Side-chain recognition between an antibody Fv and a polyketide cyclase

The target is a polyketide cyclase from Propionibacteriaceae, or possibly one domain of it: MTTETTEQLATTRTITASAEDIFAVLADPGQHGAIDGTGWVGAQRSAGTLHAVGDVFEMDMYHVNAGGAYVMRNQVIALDRPRTIGWLPIGQGPDGQWAPGGWIWRYDLEPVEGGTQVTLTYDWSQVPQFLRDQIPFPPFPISHLENSLANLERLVTR

The starting binder is an antibody Fv: VH: QVQLVQSGAEVKKPGSSVKVSCKASGYNFSESAIHWVRQAPGQGLEWMGVIYIWSDKTDYNQRFKGRVTITADESTSTAYMELSSLRSEDTAVYYCARPDYIIGPLVYWGQGTLVTVSS VL: DIVMTQTPLSLSVTPGQPASISCRSSRSVVNYFGNTVLHWYLQKPGQSPQLLIYKVSNRNIGVPDRFSGSGSGTDFTLKISRVEAEDVGVYYCSQGVDKPPTFGQGTKLEIK

Predicted complex (target, then binder):
């Protein structure tokens, strides 16, 4: 018998833009700083857009929950243009080794009449105990996800 | 201006319970955490636990073995710490404190509440 | 639990002279993100603790620049370049990387 956890936050917003236009913004990490509802996400460290599972993008980050400034290496774990994009953040620990944190971000885009239904999910069900000892999961309220979708709407409808 | 104001001093008998309040003002109570730290007379600081207000989740120092309960009331912006089965070594000043956001250094401290446990 | 060990536990300083306080952690206080979660607090007589230095070397707002923090790994130092009368109190180092957060024993600073 498999026991599943429900350790996730999710929110949905209908945006008056095509799934393709929304996906193009999400697949461009240079725009992630403008999407992020908390100010955690800064500049993309390397150029490029996302095309496939396994693609990696690095972001300058700042948050007090992380102890301040840090770099996050993100690996794309889901990409089905224009309906799905998701990634696994990978941190660099004190020994300089990159290791996944175990939480994921995922966007799912469903075309509907008059726009696109966008769902943002933050899932921490696979976070190992040592990180749970360092970070309160979830590290933010649902309003951070809601702000990200509001920001995404502003970017794609301007 | 962030302010944490605690309830007044208490004198308790061994085996009883105490509930200390911490009223917060000057910020969005729901978006931060409240920690509890105690200090026995002439001793150092000892972390007791935390409540993350937005999720109502708590973490406790295992040294208290389930004797501590931390709660919050968002409608009054007040956190509470209850310590049960009091012993004489629980005589201490009890502080509430919070970081600037969720975790990090404890930037804002309450004035402290002296709890004296004596027979 | 991460044990924080301070030395000295007490020190008496002539006004205008420097002071130095050591803090050693029983293991790394660097978090998953590579940040060193080591803080210093001052508790003046009759007062609540107040944050002095966060993340090894960053002064909290209003803290004079005669206070400085340094260190890495498990060894950290708080220095006061010129001790003044208002610096009297007990200094605590603290780690916030693992649960439970822990404090050093405290270093009492007195004026000779």
């Amino acid at each position: 018998m498999t026991t599943e956890t429900t350790e996730q936050l999710a929110t949905t917003r209908t945006i008056t833009a095509s799934a393709e236009d929304i996906f193009a913004v999400l697949a461009d990490p240079g725009q992630h700083g403008a999407i992020d509802g908390t100010g955690w996400v800064g500049a993309q460290r390397s150029a490029g857009t996302l095309h496939a599972v396994g693609d990696v993008f690095e972001m300058d980050m700042y948050h007090v929950n992380a102890g301040g400034a840090y770099v996050m290496r993100n690996q794309v774990i889901a990409l089905d243009r224009p309906r799905t994009i998701g990634w696994l953040p990978i941190g660099q620990g004190p020994d300089g080794q990159w290791a996944p944190g175990g939480w994921i971000w995922r966007y799912d885009l469903e075309p509907v009449e008059g726009g696109t239904q966008v769902t943002l999910t933050y899932d921490w069900s696979q976070v190992p105990q040592f990180l749970r000892d360092q970070i309160p999961f979830p590290p933010f309220p649902i309003s951070h996800l809601e702000n990200s979708l509001a920001n995404l709407e502003r970017l794609v409808t301007r | 201006q962030v302010q944490l104001v605690q309830s007044g001093a208490e004198v308790k008998k061994p085996g009883s319970s105490v509930k200390v309040s911490c009223k917060a003002s000057g910020y969005n109570f729901s978006e931060s955490a409240i920690h509890w730290v105690r200090q026995a007379p002439g001793q150092g600081l000892e972390w007791m636990g935390v409540i993350y207000i937005w999720s109502d989740k708590t973490d406790y120092n295992q040294r208290f073995k389930g004797r501590v309960t931390i709660t919050a009331d968002e409608s009054t912006s007040t956190a509470y710490m209850e310590l049960s089965s009091l012993r004489s070594e629980d005589t201490a000043v009890y502080y509430c404190a919070r970081p600037d956001y969720i975790i990090g250094p404890l930037v804002y401290w309450g004035q402290g509440t002296l709890v004296t446990v004596s027979s | 639990d991460i044990v924080m060990t301070q030395t000295p536990l007490s020190l008496s300083v002539t006004p205008g002279q420097p002071a130095s306080i050591s803090c050693r952690s029983s293991r790394s206080v660097v978090n998953y993100f590579g940040n060193t979660v080591l803080h210093w607090y001052l508790q003046k007589p009759g007062q609540s603790p107040q944050l002095l230095i966060y993340k090894v070397s960053n002064r909290n707002i209003g803290v004079p620049d005669r206070f400085s923090g340094s260190g890495s790994g498990t060894d950290f130092t708080l220095k006061i370049s010129r001790v003044e009368a208002e610096d009297v109190g007990v200094y605590y180092c603290s780690q916030g990387v693992d649960k439970p957060p822990t404090f050093g024993q405290g270093t009492k600073l007195e004026i000779k």

The site spans three stretches of the target: His63 to Met72, Pro89 to Trp103, and Phe130 to the proline-rich run ending at Pro141. Binder residues always carry a VH or VL label, and unlabelled residues belong to the target. Numbering is sequential along each chain and follows no antibody scheme. All structures and outcomes here are computed predictions, not measurements.

The first round, VL Phe33→Leu in CDR-L1, gives a large predicted loss and is discarded. The phenylalanine sits among target Ala66, Tyr70, Met72, Trp103 and Ile135. A smaller, nonaromatic side chain may fill this hydrophobic pocket poorly, but the variant cannot be placed reliably, so its contacts are unknown.

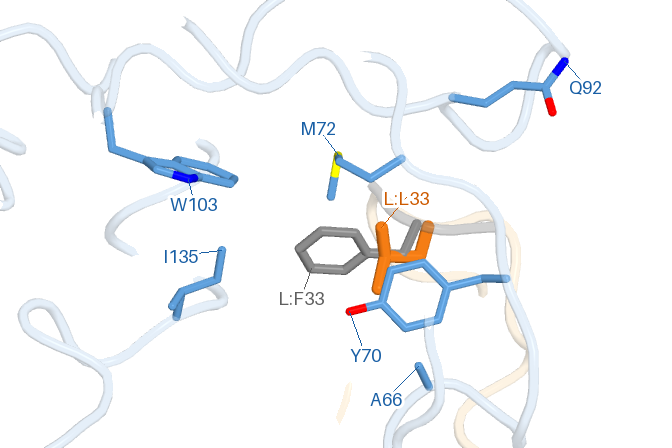
VL Phe33→Leu, with the old side chain gray, the new one orange, and target residues including Tyr70, Met72 and Trp103 blue. These views use one predicted model apiece and draw its polar contacts as dashes; only those that persist from model to model count as bonds in the text.

VH Trp54→Tyr in CDR-H2 is predicted to improve binding greatly and is kept. Both rings hydrogen-bond to the target's Pro138 backbone and lie against Phe140 and Pro141, but tyrosine leans on Pro138 instead of Pro139. VH Glu31 also gains contact with Pro141 and a hydrogen bond to Ser143, suggesting that the smaller ring lets the neighbouring loop settle closer.

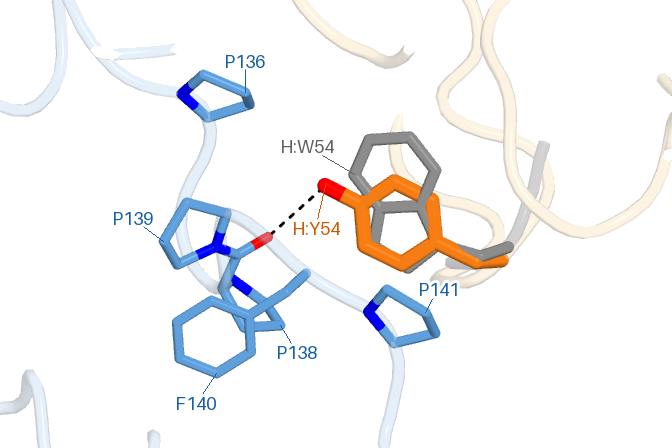
VH Trp54→Tyr beside target Pro138, Pro139, Phe140 and Pro141.

VH Glu31→Tyr/Tyr54→Glu scores far below the best design so far and is dropped. The new CDR-H1 tyrosine finds no lasting partner, while VH Glu54 touches only Pro141. The hydrogen bonds to Ser143 and Pro138 both disappear, so either substitution could be responsible.

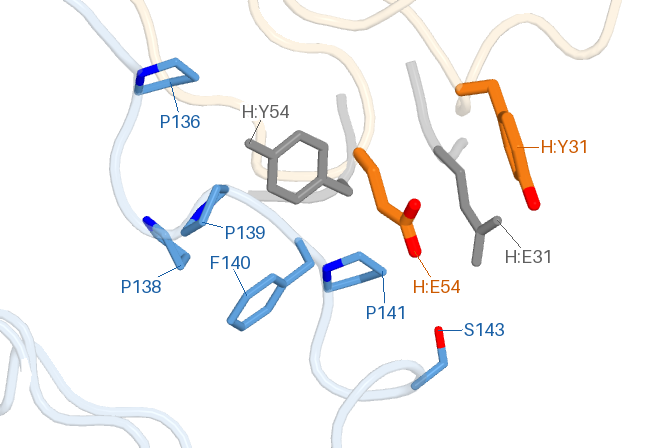
VH Glu31→Tyr/Tyr54→Glu near target Pro138, Phe140, Pro141 and Ser143.

VH Lys57→Leu in CDR-H2 leaves predicted binding about the same, and lysine stays. A salt bridge to target Glu4 gives way to nonpolar contact with Pro136. The two interactions may be of similar worth, or neither may matter much.

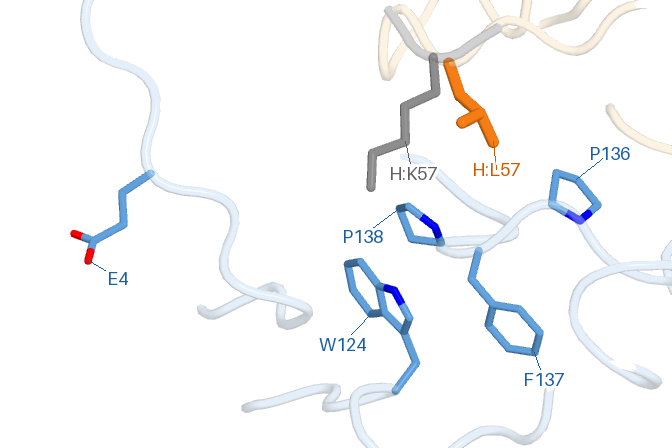
VH Lys57→Leu with target Glu4, Pro136 and Phe137.

VL Asp98→Leu in CDR-L3 brings a predicted gain and is carried forward. The aspartate only grazes target Asp133 and Gln134, whereas leucine rests against both. Elsewhere, VH Ser55 gains contact with Pro138 and VL Tyr32 loses Phe130. Removing a negative charge beside Asp133 plausibly contributes.

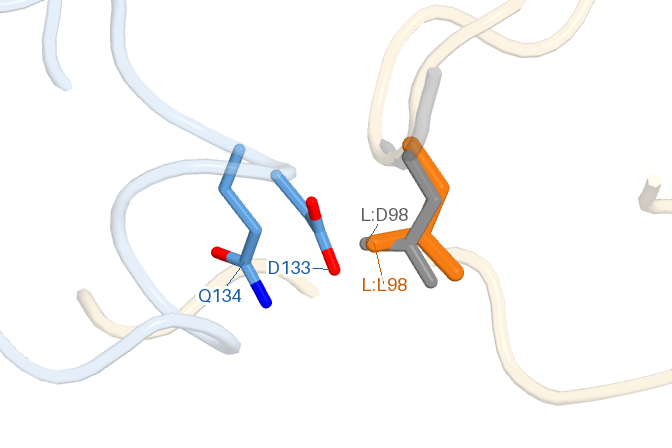
VL Asp98→Leu beside target Asp133 and Gln134.

VL Asn60→His/Val97→Lys scores about level with the best design so far and is not adopted. VL position 60, in CDR-L2, has no stable target contact with either side chain. In CDR-L3, lysine meets Gln134 more fully than valine does, but VL Leu98 loses that same partner, while VL Tyr32 regains Phe130. These shifts may cancel.

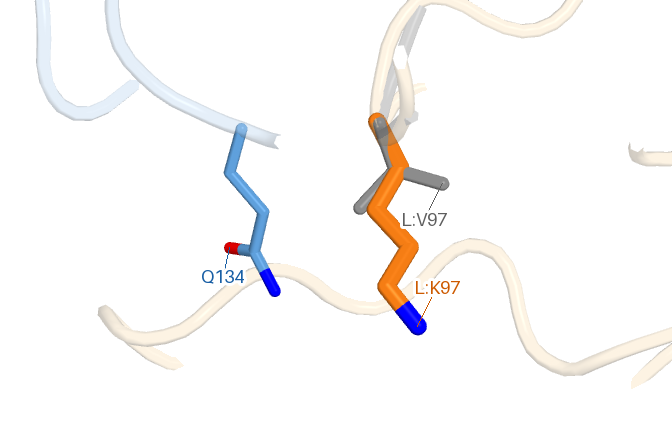
VL Val97→Lys beside target Gln134.

VH Glu31→Tyr/VL Lys55→Leu is expected to hurt binding and is set aside. The tyrosine lies against Pro141 and Ser143 without glutamate's hydrogen bond. In CDR-L2, leucine likewise still touches Gly67 but cannot bond to its backbone as lysine does, and VH Ser55 loses Pro138. Either missing hydrogen bond could underlie the loss.

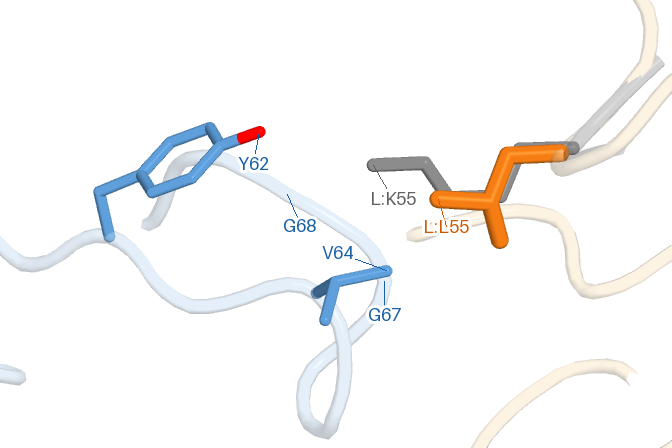
VL Lys55→Leu near target Val64, Gly67 and Gly68.

With VL Asn35→Tyr in CDR-L1, the predicted loss is large, and asparagine remains. Its compact amide hydrogen-bonds to the backbones of Ala66 and Ala69. Tyrosine spreads over Gly67 to Ala69 but keeps only the Ala69 bond, and VL Phe33 loses Met72 and Trp103. The added bulk seems to unseat that neighbour from its pocket.

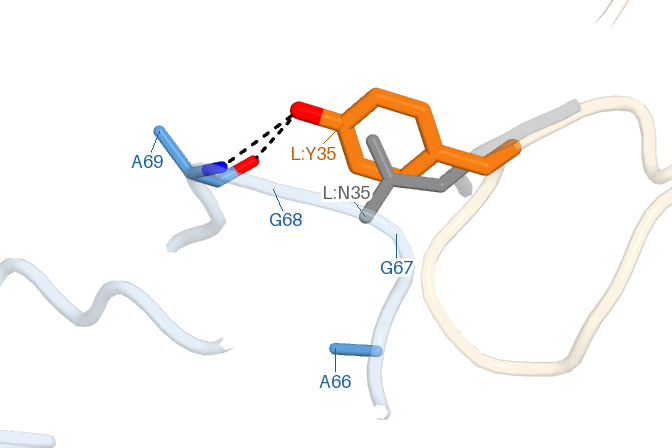
VL Asn35→Tyr along target Ala66 to Ala69.

In the next round, VH Glu31→Leu is predicted to impair binding severely and is rejected. Leucine preserves the contact with Pro141 but cannot hydrogen-bond to Ser143. Engaging that serine may matter: the earlier tyrosine variant that still touches it suffers less.

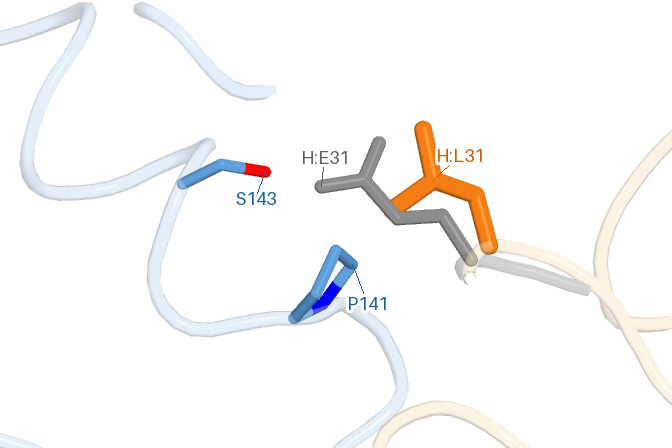
VH Glu31→Leu beside target Pro141 and Ser143.

VL Gly96→Ser/Leu98→Ser scores above the best design so far and replaces it. VL position 96 has no consistent target contact before or after, and VL Ser98 merely brushes Asp133, giving up leucine's packing while remaining uncharged. In CDR-H3, VH Ile102 gains packing against Asn65, Pro136 and Pro139, although VH Ile103 loses its backbone bond to Asn65, VH Ser55 loses Pro138 and VL Asn35 loses Gly68. The benefit may be indirect, and neither serine can be credited alone.

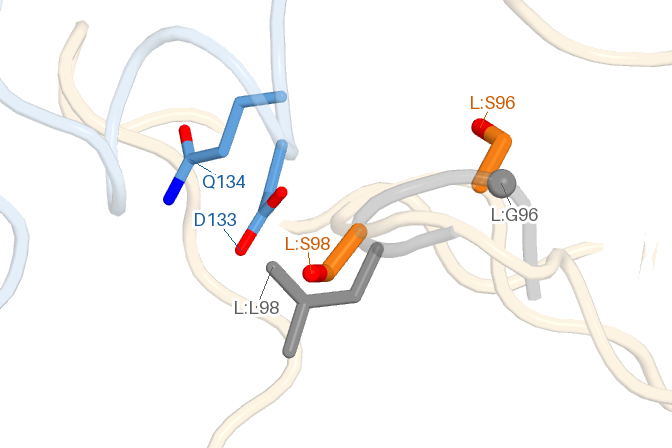
VL Gly96→Ser/Leu98→Ser near target Asp133 and Gln134.

VH Ile102→Leu/VL Lys99→Arg is expected to help binding, and both substitutions are kept. Each preserves its predecessor's contacts: leucine with Asn65, Pro136 and Pro139, and arginine with Asp133 and the Arg132 backbone. Nearby, VH Ile103 recovers its bond to Asn65 and reaches Ile135, while VL Ser98 settles against Asp133. A better fit of these neighbours may explain the pair's gain.

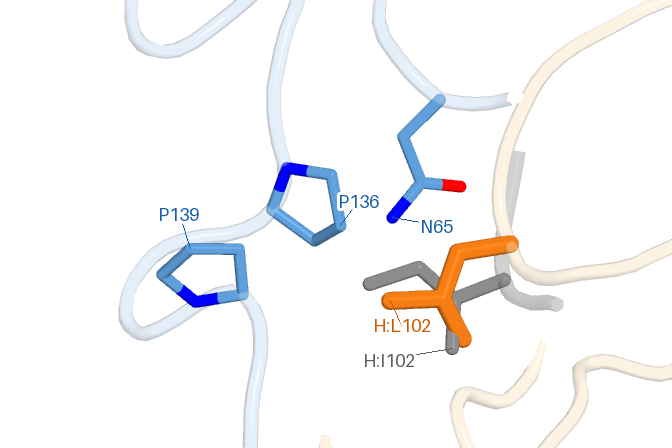
VH Ile102→Leu among target Asn65, Pro136 and Pro139.

VH Tyr101→Phe in CDR-H3 makes little predicted difference, so tyrosine stays. Either ring covers target His63, Val64 and Asn65, which suggests that the hydroxyl adds little.

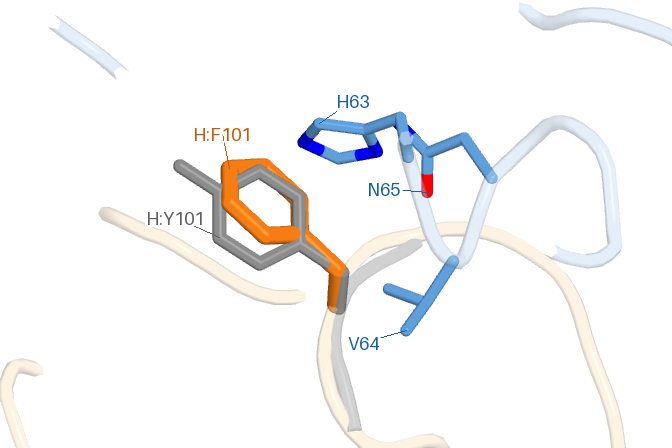
VH Tyr101→Phe against target His63, Val64 and Asn65.

VH Ile103→Leu produces a predicted loss and is not retained. The backbone bond to Asn65 and the packing against Asn65 and Pro136 survive, but contact with Ile135 goes. VH Tyr54 also loses Pro139, and VH Leu102 its packing with Asn65. Since the two side chains are isomers, the branch position probably governs the fit.

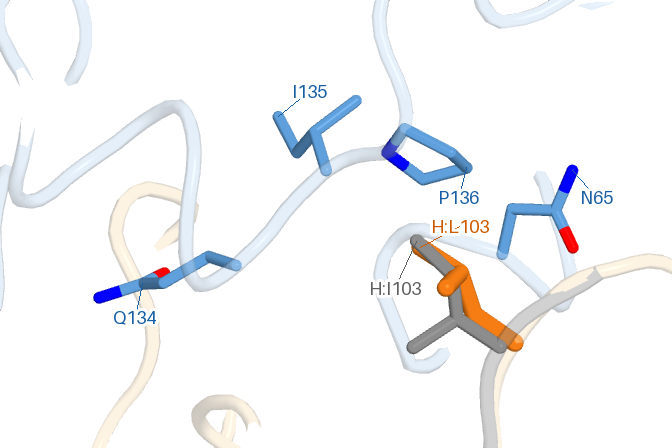
VH Ile103→Leu near target Asn65, Ile135 and Pro136.

VH Tyr54→His/VL Asn31→Leu is predicted to impair binding greatly and is discarded. Histidine keeps the Pro138 hydrogen bond and contact with Phe140 and Pro141, but misses Pro139. In CDR-L1, leucine exchanges a hydrogen bond to the Ala66 backbone for packing against Ala66 and Gln134. VL Tyr32 loses its backbone bond to Gly93, and VH Ile103 loses Ile135. The smaller ring, the missing amide or both could be the cause.

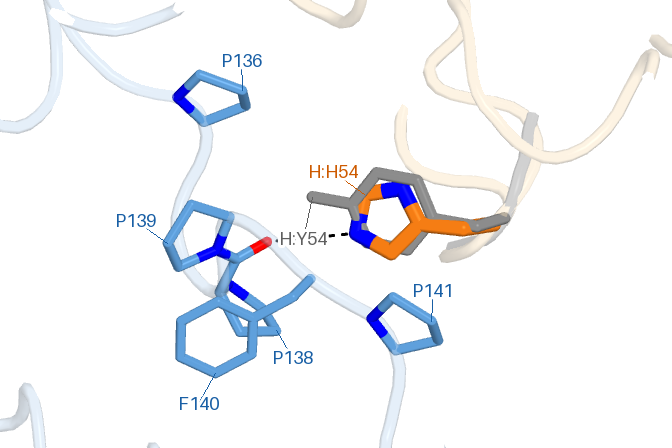
VH Tyr54→His beside target Pro138 to Pro141.

VH Tyr52→Leu/VL Ser98→Phe scores far below the best design so far, which stands. In CDR-H2, leucine meets Pro136 as tyrosine does, while the phenylalanine only skims Asp133, where serine rests, and Gln134. VH Lys57 loses a bond to the Phe137 backbone and packing is lost at Pro139 and Ile135, yet VH Glu31 and VH Tyr54 gain hydrogen bonds. These mixed changes do not explain so large a loss.

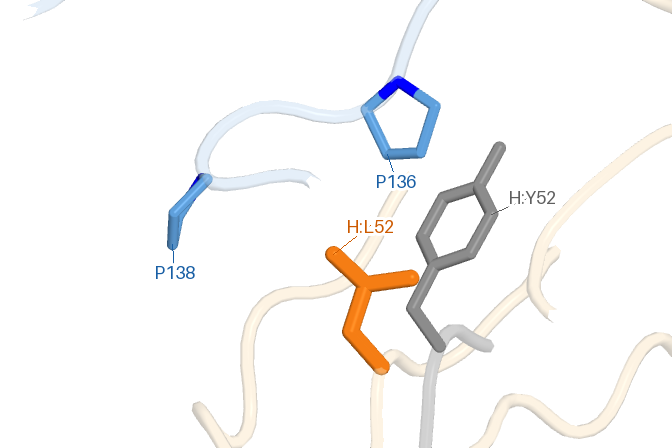
VH Tyr52→Leu near target Pro136 and Pro138.

The best design overall carries VH Trp54→Tyr/Ile102→Leu and VL Gly96→Ser/Asp98→Ser/Lys99→Arg. It scores far above the start, with a confidently predicted interface.

Its sequence is: VH: QVQLVQSGAEVKKPGSSVKVSCKASGYNFSESAIHWVRQAPGQGLEWMGVIYIYSDKTDYNQRFKGRVTITADESTSTAYMELSSLRSEDTAVYYCARPDYLIGPLVYWGQGTLVTVSS VL: DIVMTQTPLSLSVTPGQPASISCRSSRSVVNYFGNTVLHWYLQKPGQSPQLLIYKVSNRNIGVPDRFSGSGSGTDFTLKISRVEAEDVGVYYCSQSVSRPPTFGQGTKLEIK

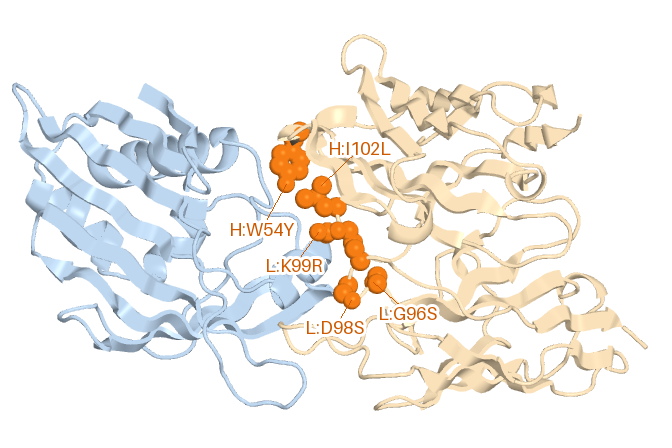
The final complex, with the target pale blue, the binder pale orange and side chains that differ from the start as orange spheres.

Against this target, the predictions favor well-fitted rings surrounded by hydrogen bonds to exposed backbone. In CDR-L1, that means VL Phe33 in the hydrophobic pocket, compact amides at VL Asn35 and probably VL Asn31, and the untested VL Tyr32 bonding to Gly91, Ala99 and Gly101. Along the proline-rich run, they favor VH Tyr54 over tryptophan and VH Ile103 over leucine, while VH position 101 accepts tyrosine or phenylalanine. Glutamate is preferred at VH position 31, although its Ser143 bond is absent from the final model. Beside Asp133, VL position 98 appears to suit an uncharged residue of modest size. VL Ser96/Ser98 and VH Leu102/VL Arg99 are supported only as pairs. The predictions disfavor shrinking the pocket ring, crowding the Ala66 to Ala69 backbone, and most exchanges of a hydrogen-bonding side chain for a purely nonpolar one.